User: The site on this RelE/ParE family type II toxin from Erysipelothrix aquatica is a helical surface that mixes oily side chains with acidic and basic ones. How can an 85-residue minibinder cover the former while accommodating the charges?

Target: MEIKYINEEEFYKEISKLNKKLFAKVIRTLETVEGDGLEYVDTKHVDGEIYEIRIRHANDAYRVLFKYDEKARDVIVVSHGFAKKTQRTPEKEKQKARRRFE

Starting binder: MSERERERRERRERVEEMKKELERLKKEYEERKRKGELSEEEIEKLRMLFRFLKRLISVISRTSFKIFDRAYEKTLELVEEIFRR

Predicted complex (target, then binder):
Amino acid sequence: MEIKYINEEEFYKEISKLNKKLFAKVIRTLETVEGDGLEYVDTKHVDGEIYEIRIRHANDAYRVLFKYDEKARDVIVVSHGFAKKTQRTPEKEKQKARRRFE
Amino acid sequence: MSERERERRERRERVEEMKKELERLKKEYEERKRKGELSEEEIEKLRMLFRFLKRLISVISRTSFKIFDRAYEKTLELVEEIFRR
């Protein structure tokens, strides 16, 4: 599966701020998506065309918001990721993804 | 020499240094693997980290180097932690 990014530089900059164990887990998860698709990755539909990849290590939670590409079945487009403090995805993160996908 | 040309030259030099560093780490990986000093889990993790380092070098060669410094250094730290065991 191919992963495209709305802002690849921002994404890598932000995940580099995570502690090393969560950072490694995010990298490994994205490598799994590229190699094996979404079958073995924890995903959830969030709202409209927006999906999230759920990544956890210990008590830390990270979410990556994406959509499926409209033309290519084996492509996803990543809006951004964020550290999550609650189970529900904050409305501001959903709105950010909506704006980026427009 | 303009500021923009200086920045491009420094980026190319840094990218070349990163490529050399990756080659040295791959040589150490092969030696430790040959000696049986790496578990299968460590081998898989190192392979993933080397793929990510190669991707970062490719991205850095196309864009601003400083944006990806932190990701690159953090990935190197993960490789080095495995080698110190």

Expert: The starting binder uses its second and third helices. Its F52 lies against target Y12 and I27, and its L78 against target K20 and F23, with salt bridges nearby. All structures and binding effects here are model predictions, so experiments might show otherwise.

User: Is it true that T75->S in the binder would leave binding unaffected?

Expert: No, predicted binding drops. T75, on the third helix, only grazes target F23, yet the serine mutant has no reliable docked arrangement. That faint contact hardly explains the loss.

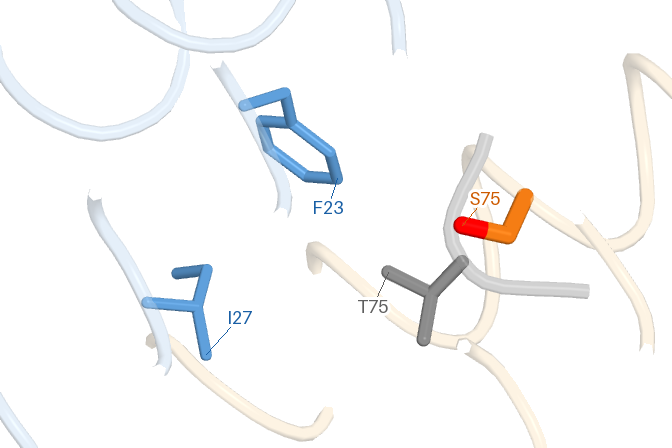
Binder T75->S beside target F23 and I27, with the old side chain gray, the new one orange and target residues blue, as in all close-ups. Each close-up shows one of several predicted models, with close polar atoms joined by dashes; only those that persist from model to model count as bonds in the text.

User: Does M48->E make it a weaker binder?

Expert: Yes, it is predicted to be weaker. M48, on the second helix, rests against target I27, whereas the mutant cannot be placed with confidence. A carboxylate probably suits that oily neighbour poorly.

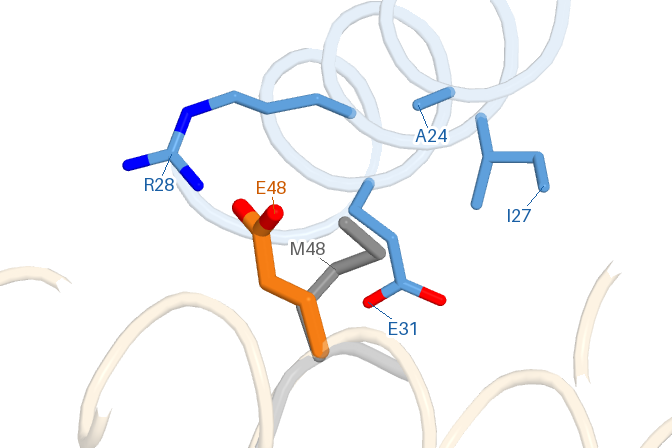
Binder M48->E, overlaid on the earlier pose, with target A24, I27, R28 and E31.

User: Is complex formation favoured or disfavoured by I67->D?

Expert: Favoured, in the model. On the third helix, I67 touches target E9 and K13, while aspartate touches only K13. A negative charge plausibly complements that lysine. This becomes the best design so far.

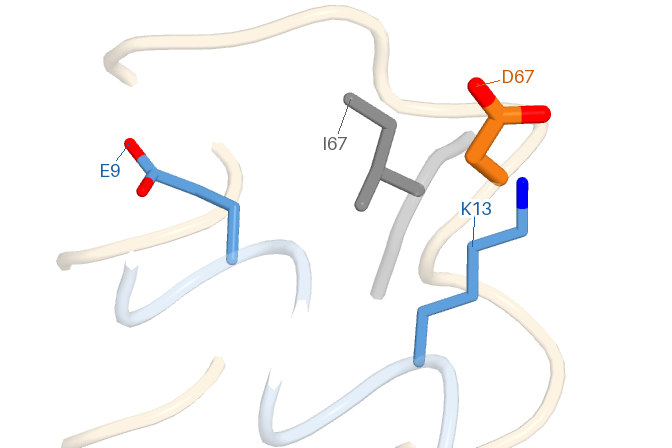
Binder I67->D with target E9 and K13.

User: Would adding M48->F/E77->D leave binding unchanged?

Expert: No, computed binding falls. Phenylalanine keeps methionine's contacts with target I27 and E31 but loses R28. On the third helix, E77's salt bridge to target K20 dwindles to a glancing contact, perhaps because aspartate is shorter. Binder L78 also leaves target F23. Either substitution could be responsible.

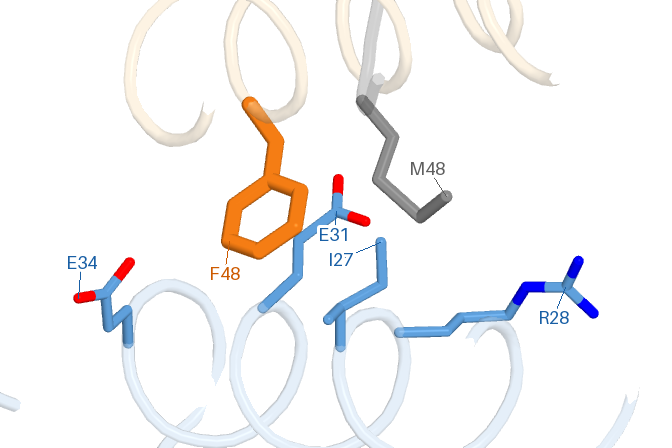
Binder M48->F with target I27, R28, E31 and E34.

User: I wonder whether F52->R/R62->Q weakens the binder.

Expert: It is predicted to be much weaker, with no dependable placement on the target. F52 covers target Y12 and I27, while R62, late in the second helix, merely brushes target E8. Putting a charge on that hydrophobic patch is the likelier cause, though it is not isolated.

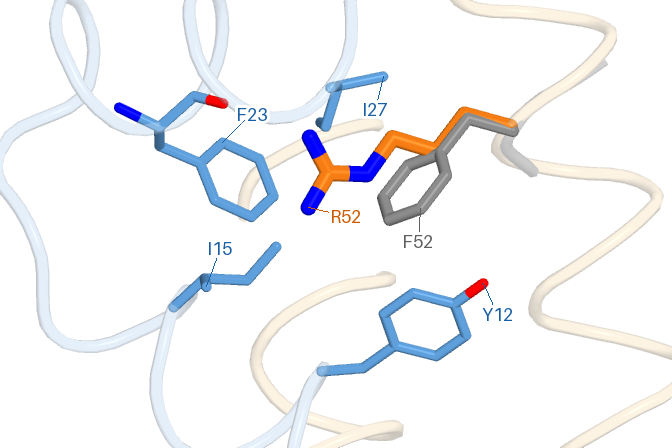
Binder F52->R, overlaid on the earlier pose, with target Y12, I15, F23 and I27.

User: Does L49->Y/K74->N favour or disfavour the complex?

Expert: The prediction favours it. On the second helix, L49 has no lasting target contact, but tyrosine lies against target R28 and hydrogen-bonds to it. On the third, asparagine retains target F23 while giving up lysine's contact with K20 and hydrogen bonds to the S16 and L18 backbone. Binder K45 now sits near target R28, and binder M48 leaves target I27. Both substitutions carry forward, with their shares of the gain unknown.

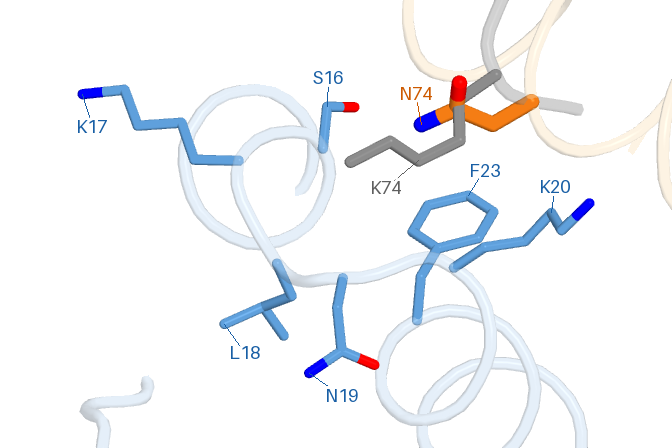
Binder K74->N with target S16, K17, L18, N19, K20 and F23.

User: Is binding indifferent to N74->D/L78->I?

Expert: No, predicted binding drops sharply. N74 touches target F23, and L78 sits among target K20, F23 and A24, but the mutant finds no convincing fit. Charge beside the aromatic ring, isoleucine's branching near the backbone, or both could be at fault.

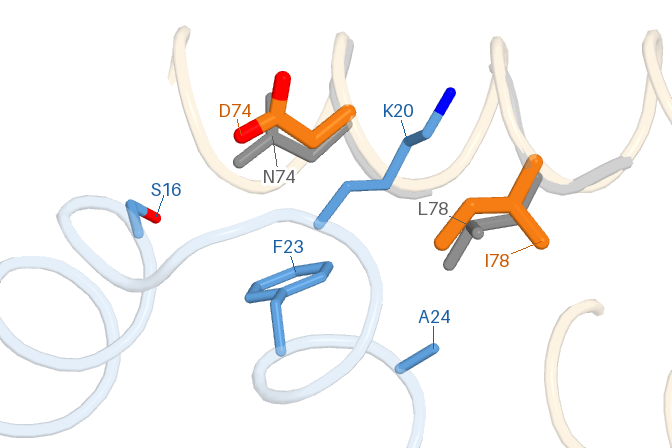
Binder L78->I and N74->D, overlaid on the earlier pose, with target S16, K20, F23 and A24.

User: Is the I60->Y mutant a weaker binder?

Expert: Not weaker; the model makes it stronger, and it becomes the best design so far. Neither side chain at this second-helix position steadily touches the target. Binder F65 gains target K13, while binder F68 leaves target E9 and Y12. The benefit may be indirect, and the contacts do not settle its origin.

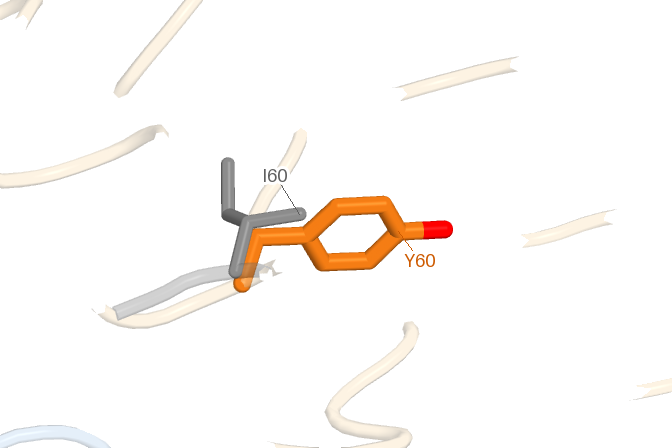
Binder I60->Y, with no target residue near enough to draw.

User: Is complex formation helped or hindered by L78->M?

Expert: Greatly hindered, by prediction. Methionine touches the same target K20, F23 and A24 as leucine. Elsewhere, binder K45 and Y49 lose target R28, although binder F52 gains target F23 and binder R55 pairs with target E34. Leucine's shape may be what holds the helices in position.

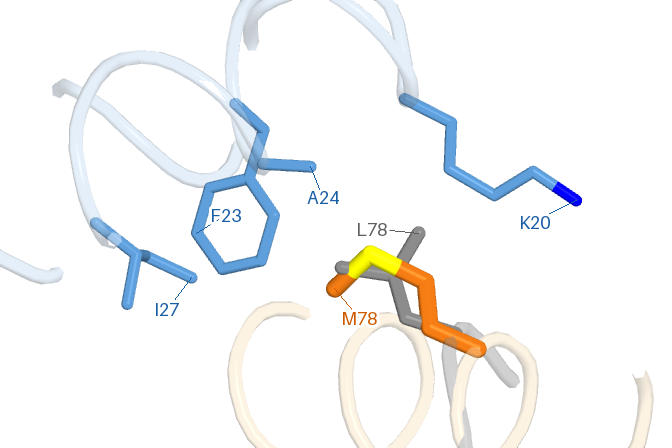
Binder L78->M with target K20, F23, A24 and I27.

User: Would R70->I leave binding as it is?

Expert: No, modelled binding declines. Both side chains touch target S16 from the third helix, but isoleucine cannot make arginine's hydrogen bond to its backbone. That loss seems to outweigh a new hydrogen bond from the binder's A71 backbone to target S16.

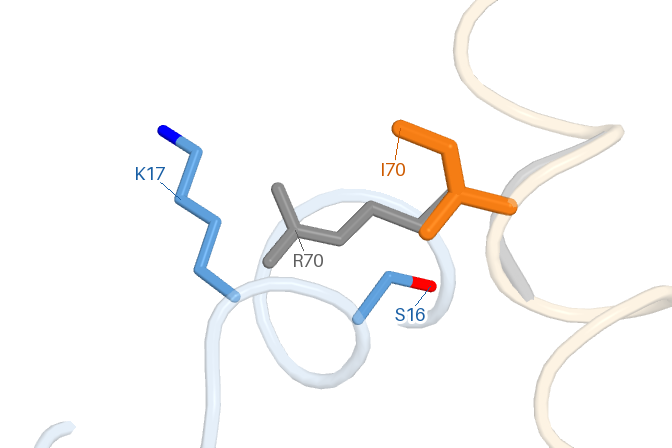
Binder R70->I with target S16 and K17.

User: Can you tell me whether K45->G/N74->L weakens binding?

Expert: It strengthens predicted binding, and both substitutions are kept. Glycine removes a second-helix positive charge close to target R28, probably easing repulsion. Leucine gives up asparagine's hydrogen bond to the target S16 backbone but nestles against S16 and F23, a reasonable setting for a nonpolar group. Either or both may help.

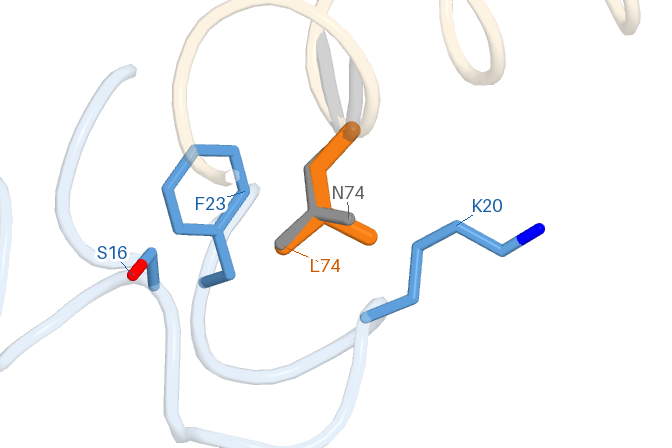
Binder N74->L with target S16, K20 and F23.

User: Is the complex favoured or disfavoured by F68->L/L78->M?

Expert: Strongly disfavoured in the calculation. On the third helix, leucine reaches target E9 and Y12, where F68 no longer has steady contact, and M78 keeps L78's neighbours. However, binder Y49 loses its hydrogen bond to target R28, and binder F65 leaves target E9 and K13. Since L78->M also fares badly alone, it is the main suspect.

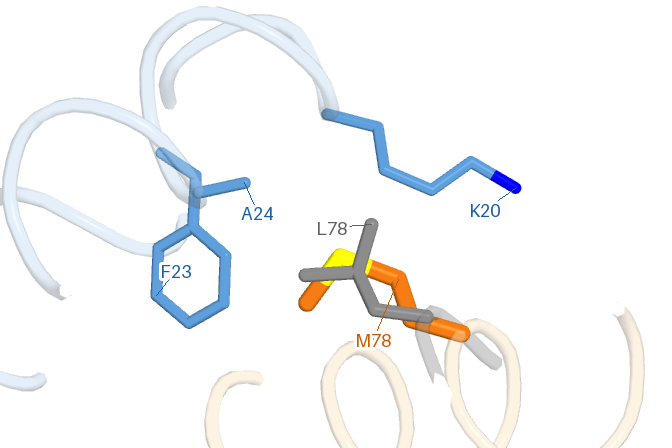
Binder L78->M with target K20, F23 and A24.

User: Is it true that M48->I/F52->H makes no difference?

Expert: No, expected binding falls steeply. Position 48 still touches target R28 and E31, and position 52 still touches target Y12 and I27, though binder A71 loses target F23. The contacts explain little, but histidine's smaller, more polar ring may cover the patch less well.

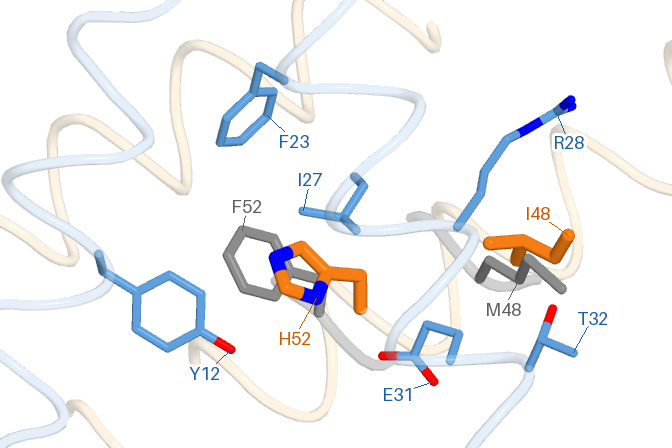
Binder F52->H and M48->I with target Y12, F23, I27, R28, E31 and T32.

User: Does G45->I/R55->K give a weaker binder?

Expert: Not weaker, just about equivalent in the model. Isoleucine leans on target R28, which glycine scarcely reaches. On the second helix, R55 pairs with target E8 and touches Y12, whereas lysine pairs with target E31 and E34. One set of salt bridges may replace the other. The best design so far stands.

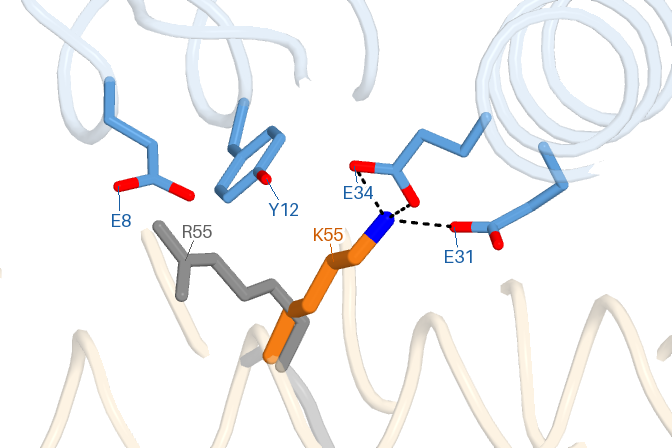
Binder R55->K with target E8, Y12, E31 and E34.

User: Does G45->R/D67->I favour or disfavour association?

Expert: It is predicted to disfavour it. Arginine returns positive charge beside target R28, while isoleucine gives up D67's salt bridge with target K13 and makes no steady contact. Binder loop residues T63 and F65 also lose their target contacts. Both charge changes look unhelpful, consistent with the earlier mutants.

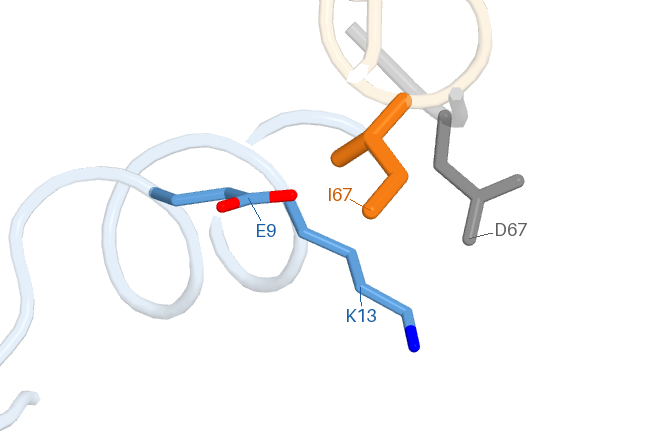
Binder D67->I with target E9 and K13.

User: Would binding be unaffected by M48->N/A71->Y?

Expert: No, computed binding drops a long way. Asparagine keeps target R28 and E31 and adds hydrogen bonds to T32 and the R28 backbone. On the third helix, A71 touches target F23, whereas tyrosine meets target Y12, K13 and S16. Binder V59 loses target E9, and binder F65 and D67 lose packing against target K13. The bulky ring may displace them, though asparagine could also contribute.

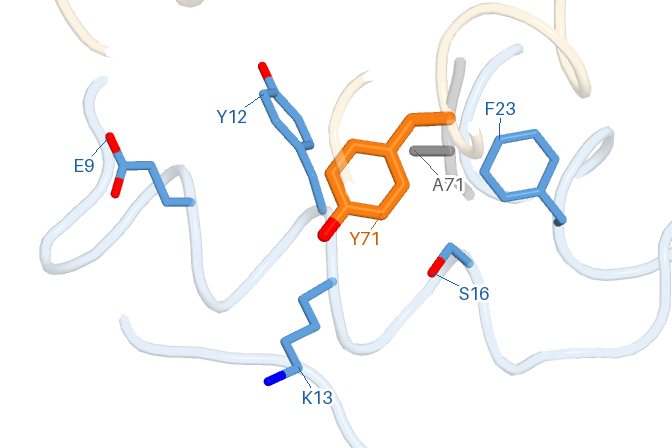
Binder A71->Y with target E9, Y12, K13, S16 and F23.

User: Which design is best overall, and what does this target want?

Expert: The best carries K45->G/L49->Y/I60->Y/I67->D/K74->L relative to the start. It is predicted to bind far better, with a confidently modelled interface.

Final binder: MSERERERRERRERVEEMKKELERLKKEYEERKRKGELSEEEIEGLRMYFRFLKRLISVYSRTSFKDFDRAYELTLELVEEIFRR

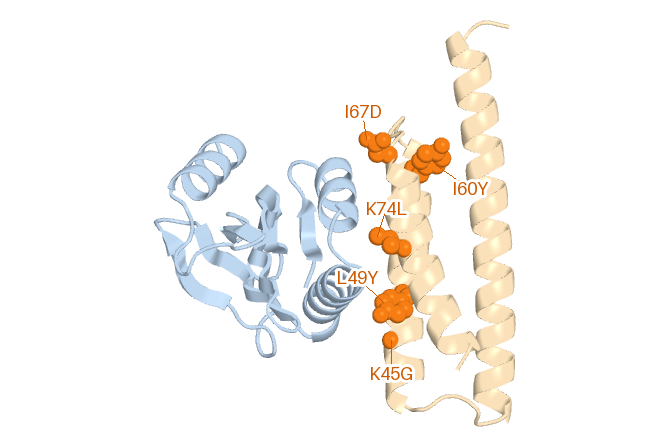
The final complex, with the target pale blue, the binder pale orange and side chains that differ from the start as orange spheres.

The predictions favour a nonpolar centre: binder F52 and L56 on target Y12, F52 also on target I27, and binder A71, L74 and L78 around target F23. Shape appears to matter, since even methionine replaces L78 poorly. They also favour keeping binder M48 and T75, and adopting Y60 for reasons that remain unclear.

Around that centre, they favour matched polar partners. Binder D67 meets target K13, binder E77 and E81 meet target K20, and binder R51 and R55 meet target glutamates. Binder Y49 hydrogen-bonds to target R28, and binder R70 to the target S16 backbone.

They argue against an acid at binder position 48 and, more tentatively because the substitutions come in pairs, against positive charge at 45, polar residues at 52, bulk at 71 and an acid at 74.